# Editing a nanobody against a DUF2958 protein

The target is a DUF2958 domain-containing protein from Verrucomicrobiaceae.

Target sequence: MPLIPEHLRRELVLNYRITDVAPHAEVATPDHRPEVRLFTPNANAVWLLTELNPDTNVAFGLGDLGVGSPELGYIDLDELEALAAVEGFEIEVDLEFDTMRRLSEWAERARVAGRIEDW

Starting nanobody, numbered sequentially along the chain: DVQLVESGGGLVQPGGSLRLSCAASGRKVDMPRMGWFRQAPGKEREFVVAISLIGKTNDAVSLEGRFTISRDNAKNTVYLQINSLRPEDTAVYYCASSLNVIIGGYFLEGFYQYWGQGTLVTVSS

In silico complex, binder last:
């Protein structure tokens, strides 16, 4: 069973394509709103994703491992999906997640708080 | 919490080989990213090699491929094979573990949340 439902995956891929063309069109890199929130019910990890490169399966977003250091970066979904398959380590998608905030706003709030907080 | 115990260090002659082990224990979640670092006397701790949960490896280019990491997920154990040992490889070797899935940064100490106590490797003529 895929970790990210197909309709959400398509939103991430669309955002990636918008970002991918920005340098060629000489426009600023977009600051997307996160479309996907993943979390661990039995650990303190949260990931907010904005983009997904469908050719590499590499996402972009804000990750928080629950150790006081939330971080923007590229996320290897092959690794994340393998982690989700480990018995006893559960990663769930938040199907109710919807935000008007851009990823940069989420990142700054998380930097100040030391964790990704609900808004 | 994850607890890491290194073993296999000791005194070896130049040109020899040595295999270090790092056994992980603790909560049910395994070690998704594992790395080896080393600290020679009077030096800062430096990256040696890392392995991901799905088996992707990265090594320090300056070590010329002499250091190979492997993992045995059934035993929650990671190994460091050191070949063609040189006196400059003398160091305390540390195993480190991370849940981080962010690409890059595996060569930085801050990437890793758990650290072992280290095992000493001495290469002496």
């Amino acid at each position: 069973m895929p970790l990210i439902p197909e309709h959400l995956r398509r939103e991430l891929v669309l955002n990636y394509r918008i970002t991918d063309v920005a340098p060629h069109a000489e426009v600023a890199t977009p600051d997307h709103r996160p479309e996907v929130r993943l979390f661990t019910p039995n650990a303190n990890a949260v990931w907010l994703l904005t983009e997904l490169n469908p050719d590499t399966n590499v996402a972009f977003g804000l990750g928080d491992l629950g150790v006081g250091s939330p971080e923007l970066g590229y996320i290897d979904l092959d690794e994340l999906e393998a982690l989700a398959a480990v018995e006893g380590f559960e990663i769930e998608v938040d199907l109710e997640f919807d935000t008007m905030r851009r990823l940069s706003e989420w990142a700054e709030r998380a930097r100040v708080a030391g964790r990704i907080e609900d808004w | 919490d994850v607890q890491l115990v290194e073993s296999g260090g000791g005194l070896v002659q130049p040109g020899g080989s040595l295999r270090l082990s790092c056994a992980a224990s603790g909560r049910k979640v395994d070690m998704p990213r594992m790395g080896w670092f080393r600290q020679a006397p009077g030096k800062e701790r430096e990256f040696v090699v890392a392995i991901s949960l799905i088996g992707k490896t990265n090594d320090a280019v300056s070590l010329e491929g002499r250091f190979t990491i492997s993992r045995d997920n059934a035993k929650n154990t990671v190994y460091l094979q050191i070949n063609s040992l040189r006196p400059e490889d003398t160091a305390v070797y540390y195993c480190a573990s991370s849940l981080n899935v962010i690409i890059g940064g595996y060569f930085l100490e801050g990437f890793y949340q758990y650290w072992g106590q280290g095992t000493l490797v001495t290469v002496s003529s």

All structures and binding outcomes here are computed predictions, not laboratory measurements.

## Mutant 1

The nanobody's CDR3 loop received two edits, L to K at position 99 and I to F at position 103. L99 had only grazed the target's L65, L83 and F89. I103 had packed against target residues V58, Y74, I75 and D76, with a backbone-to-backbone hydrogen bond to Y74.

Predicted binding fell sharply, and the model could not place the nanobody reliably. A charge near greasy residues or a bulky ring in a snug spot might have been responsible.

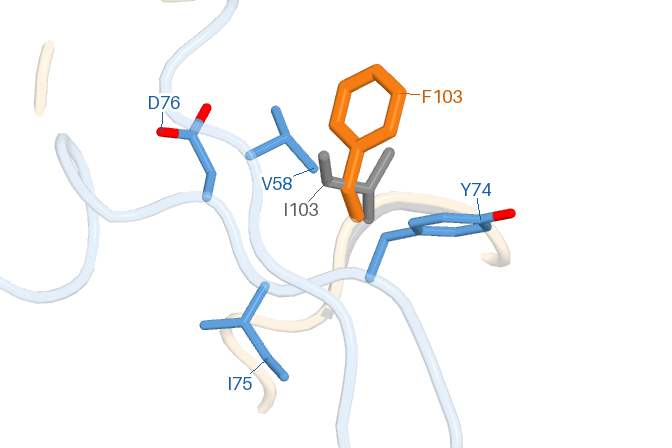
I to F at position 103 beside target V58, Y74, I75 and D76, with the old side chain gray, the new one orange and the target blue. Only one of the repeated predictions is pictured each time, with dashes for its possible hydrogen bonds; the text goes by what most predictions agree on, which may be fewer bonds.

## Mutant 2

In CDR2, the edits were L to W at position 53 and I to L at position 54. L53 had rested on A82 and L83 of a target helix, its backbone hydrogen-bonded to that helix's E79. I54 had leaned on E79.

Next to the starting design, this mutant was predicted to bind about equally well, so it was set aside. W53 additionally reached target V86, and L54 spread across D78, E79 and A82, but binder V101 slipped off E79. Broader contact brought no net gain.

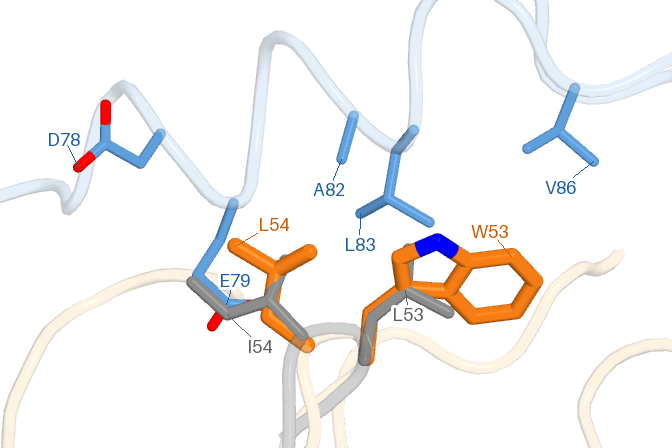
L to W at position 53 and I to L at position 54, with target D78, E79, A82, L83 and V86.

## Mutant 3

This mutant combined S to D at position 52 with L to I at position 53. S52 had hydrogen-bonded to target E79, next to L53's seat on the helix.

The predicted consequence was a large loss, with no dependable bound arrangement. Aspartate probably repelled E79, though isoleucine's branching close to the backbone may also have fitted poorly.

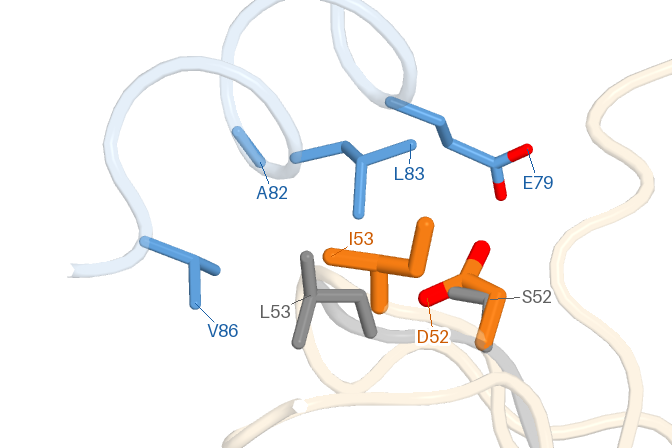
S to D at position 52 and L to I at position 53, near target E79, A82 and L83.

## Mutant 4

The edits were L to Y at position 53 and I to T at position 103. L53 had covered the target's A82 and L83, while I103 had lain against the strand carrying Y74.

Computed binding decreased. Y53 extended to target V86. T103 kept the backbone bond but packed only on V58 and D76, and binder I102 lost touch with E71. Thinner packing along the strand may have outweighed a new salt bridge from binder K56 to D78.

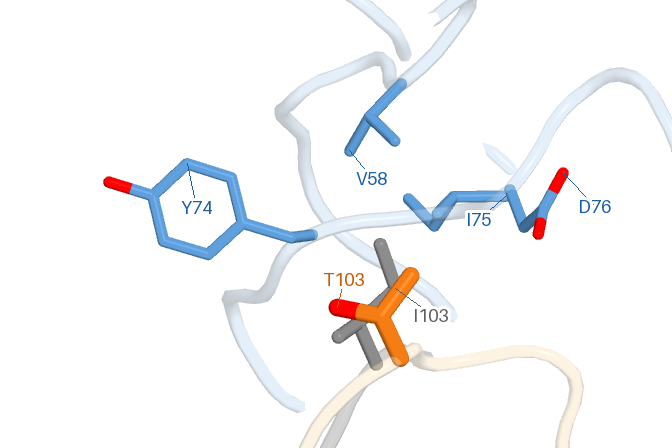
I to T at position 103, with target V58, Y74, I75 and D76.

## Mutant 5

R to K at position 33, in CDR1, came with L to R at position 53. R33 had formed a salt bridge with target E79, whose side of the helix also held L53.

In silico, this looked like a major downgrade, and no convincing complex emerged. The shorter lysine may have served E79 less well, or arginine may have suited the nonpolar A82 and L83 poorly.

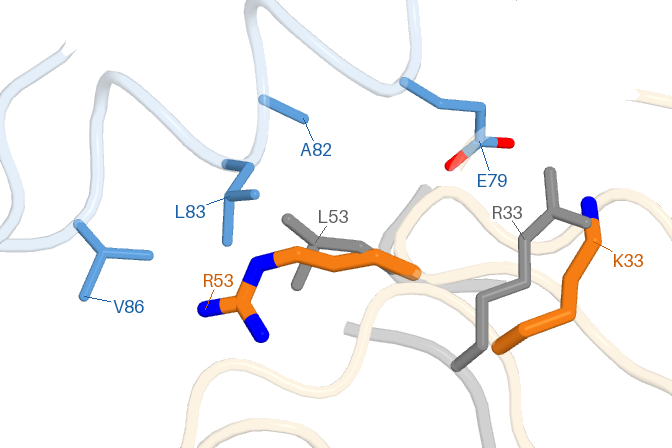
R to K at position 33 and L to R at position 53, near target E79, A82 and L83.

## Mutant 6

The edits were S to T at position 52 and I to Y at position 102. S52 had bonded to target E79, and I102, in CDR3, had packed on target E71 and G73.

Predicted binding improved, making this the best design so far. T52 kept the hydrogen bond and added packing on E79. Y102 hydrogen-bonded to the target backbone at G63 and E71 and packed on E71 and I75. Both edits paired polar bonding with extra bulk, so either could have helped.

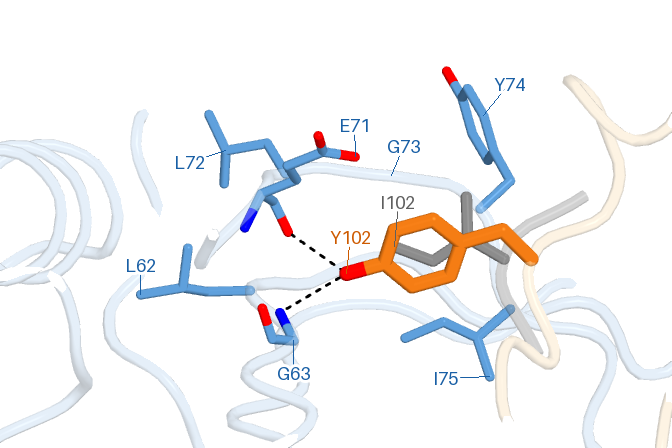
I to Y at position 102, with target G63, E71, G73 and I75.

## Mutant 7

This mutant carried K to F at position 56, in CDR2, and I to V at position 103. K56 had made a salt bridge with target D76, which I103 also touched, along with V58 and Y74.

Compared with the best design so far, it was predicted to bind far worse, with no trustworthy placement. Phenylalanine cannot form a salt bridge and valine offers less surface, so both edits may have weakened the hold around D76.

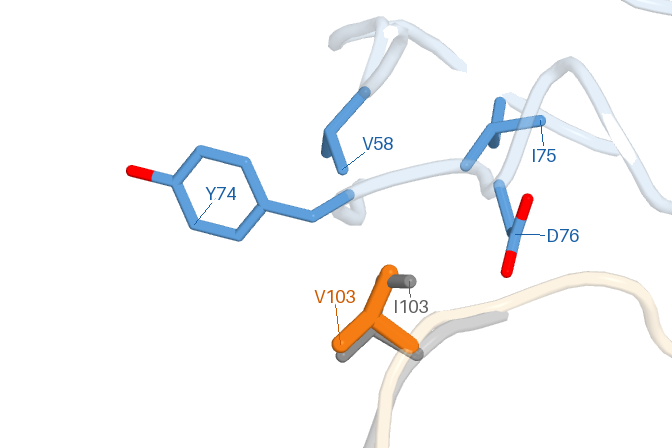
I to V at position 103, beside target V58, Y74, I75 and D76.

## Mutant 8

L to R at position 53 was paired with N to Y at position 100. L53 had sat on the target helix, and N100, in CDR3, against target loop residue L65.

The model showed a large loss and settled on no credible complex. Both mutants with R53 had fared this way, hinting that a long, charged side chain was unwelcome there, although tyrosine could also have crowded L65.

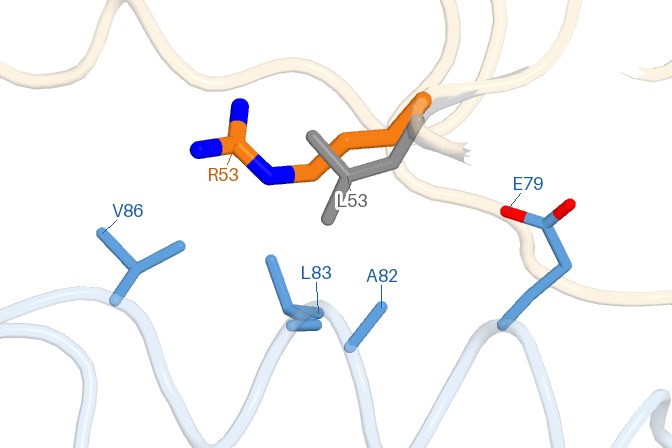
L to R at position 53, near target E79, A82, L83 and V86.

## Mutant 9

The edits were K to F at position 28 and Y to R at position 102. K28, in CDR1, had no lasting contact with the target, while Y102 had bonded to its backbone at G63 and E71.

Predicted binding increased, and this became the best design so far. F28 settled onto the target's G88 and F89, and R102 formed a salt bridge with E71. Binder R27, D30 and N100 gained contacts with N42, V86 and E71 respectively, though binder V101 lost its backbone bond to D76. Aromatic packing and charge pairing were both plausible contributors.

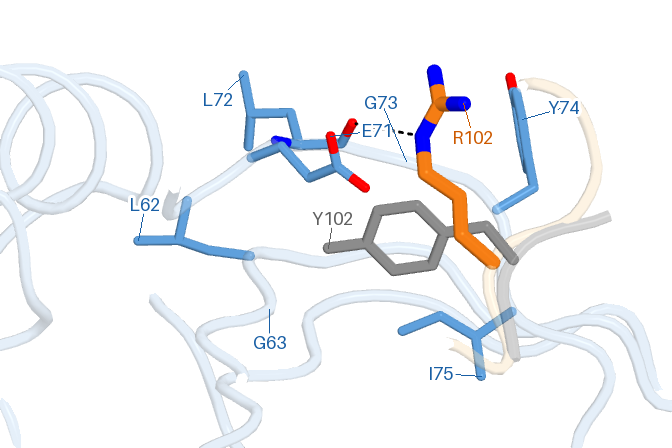
Y to R at position 102, with target G63, E71 and I75.

## Mutant 10

This mutant combined K to N at position 56 with I to H at position 103. K56 had paired with target D76, and I103 had packed from V58 across Y74, I75 and D76.

The calculation suggested a downgrade. N56 merely brushed target E79, and H103 kept the backbone bond but packed only on V58 and Y74. Both side chains thus let go of D76, which probably mattered more than binder V101 regaining its bond there.

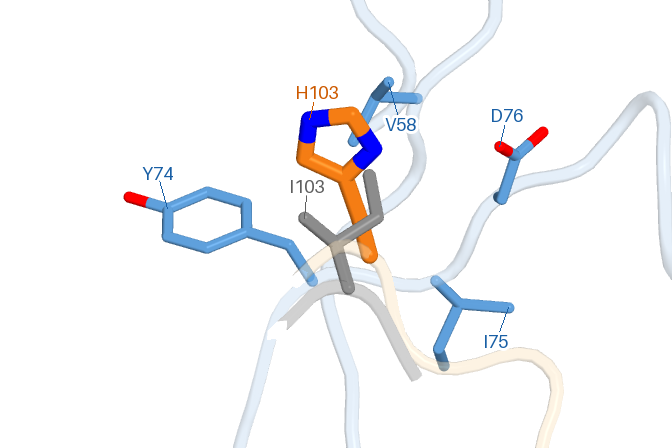
I to H at position 103, with target V58, Y74, I75 and D76.

## Mutant 11

The edits were I to L at position 54 and G to D at position 104. I54 had touched only target E79, and G104, in CDR3, had made no consistent contact.

Predicted binding improved, and both edits entered the best design so far. L54 covered target D78, E79 and A82, while D104 only skimmed Y74. Binder V101 recovered its backbone bond to D76, as R27 and N100 lost their hydrogen bonds. Wider helix coverage may have helped, but L54 had brought no gain alongside W53, so an effect of D104 on loop shape was also possible.

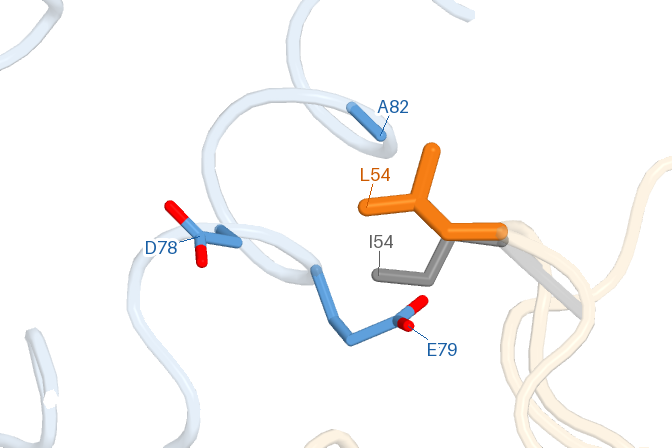
I to L at position 54, with target D78, E79 and A82.

## Mutant 12

D to N at position 30 came with L to D at position 53. D30 had packed on target V86, and L53 on A82.

This mutant was expected to bind worse than the best design so far. N30 hardly reached V86. D53 kept the backbone bond to target E79 but lost the packing and brought two negative charges close together, a likely cost.

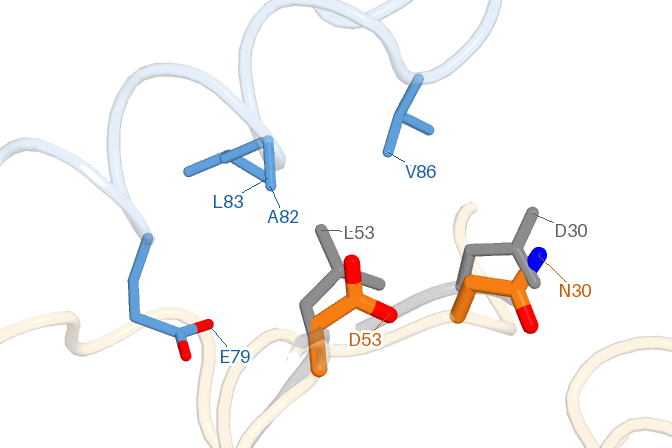
D to N at position 30 and L to D at position 53, with target E79, A82 and V86.

## Mutant 13

The edits were I to T at position 103 and L to D at position 108, both in CDR3. I103 had packed on target V58, Y74 and D76, while L108 had no regular partner on the target.

The prediction showed no real difference, and neither edit was kept. T103 retained all three contacts and the backbone bond, D108 stayed uninvolved, and binder F28 lost G88. Unlike in mutant 4, threonine preserved the packing, so its fit seemed to depend on the surrounding design.

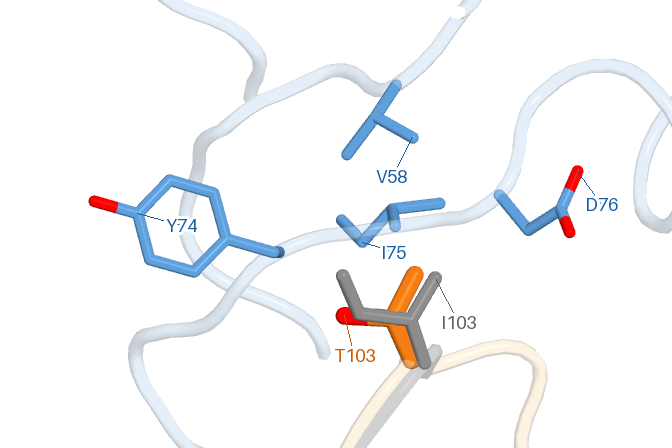
I to T at position 103, beside target V58, Y74, I75 and D76.

## Mutant 14

This mutant had L to I at position 53 and N to G at position 100. L53 had touched target E79 and A82, and N100 had rested on L65.

Computed binding dropped steeply. I53 kept leucine's contacts, G100 all but left L65, and binder Q113 picked up target V67. These small shifts did not explain so large a loss. Glycine may have loosened CDR3, but I53 had also appeared in the poorly performing mutant 3.

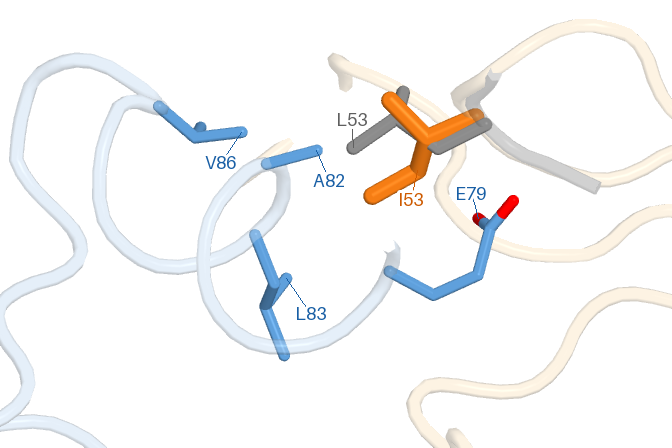
L to I at position 53, with target E79, A82, L83 and V86.

## Mutant 15

The edits were P to A at position 32, in CDR1, and L to T at position 54. P32 had packed on target L83, and L54 on D78, E79 and A82.

In the model, this looked like a wash, so the best design so far stayed. A32 still touched L83, while T54 gave up D78 and A82 but added a hydrogen bond to E79, perhaps an even trade. Binder F28 shifted to V86 as binder V29 took over F89.

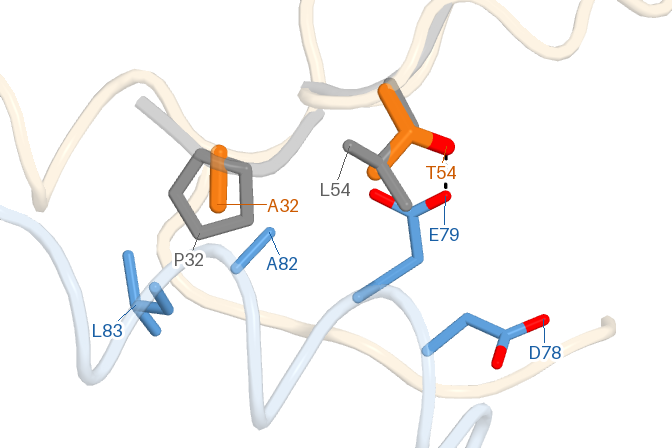
P to A at position 32 and L to T at position 54, with target D78, E79, A82 and L83.

## Mutant 16

L to A at position 54 was combined with D to A at position 104. L54 had spanned three target helix residues, and D104 had lightly touched target Y74.

Predicted binding was greatly reduced. A54 kept only its backbone bond to E79, and A104 made no stable contact. Binder F28 and L99 lost G88 and F89 respectively, though K56 gained a salt bridge to D78. Alanine was probably too small for the helix, but losing D104 could also have mattered.

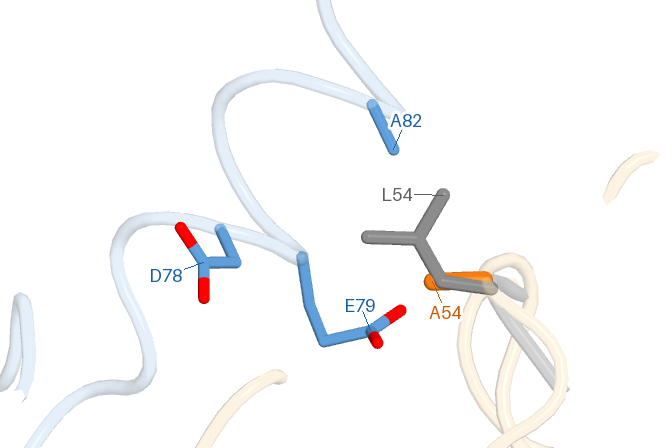
L to A at position 54, with target D78, E79 and A82.

## What this target wants

The overall best was mutant 11, with a confidently modelled interface and far better predicted binding than the start. It carried five changes: F28, T52, L54, R102 and D104.

Final sequence: DVQLVESGGGLVQPGGSLRLSCAASGRFVDMPRMGWFRQAPGKEREFVVAITLLGKTNDAVSLEGRFTISRDNAKNTVYLQINSLRPEDTAVYYCASSLNVRIDGYFLEGFYQYWGQGTLVTVSS

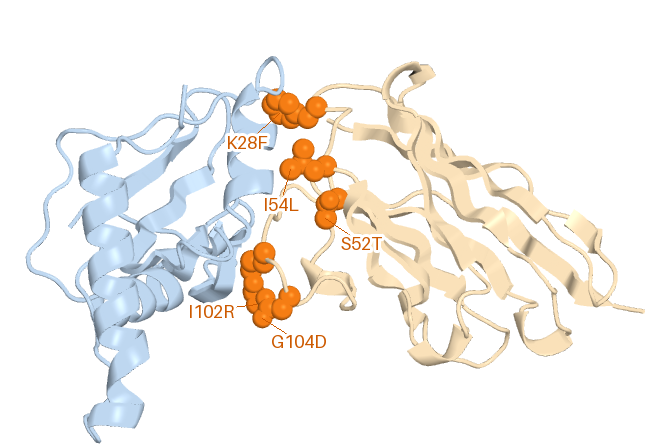
The final complex, with the target pale blue, the nanobody pale orange and the changed side chains as orange spheres.

Edits always came in pairs, so the preferences at single positions are inferences. Along the target helix, the predictions favor a small hydroxyl side chain at binder position 52 for E79, leucine at 53 for A82, and a side chain at 54 that either packs broadly or hydrogen-bonds to E79. Along the target strands, they favor backbone pairing from binder V101 and I103, a compact branched side chain at 103, and positive charges at 56 and 102 facing D76 and E71. An aromatic residue at 28 suits the target's loop at G88 and F89, and the binder's R33, N100 and D104 are worth retaining.

The predictions argue against acidic residues at 52 or 53, close to target E79, and against arginine or isoleucine at 53. Mutants with rings at 103, alanine at 54, or a replacement for K56 or N100 were also predicted to bind worse.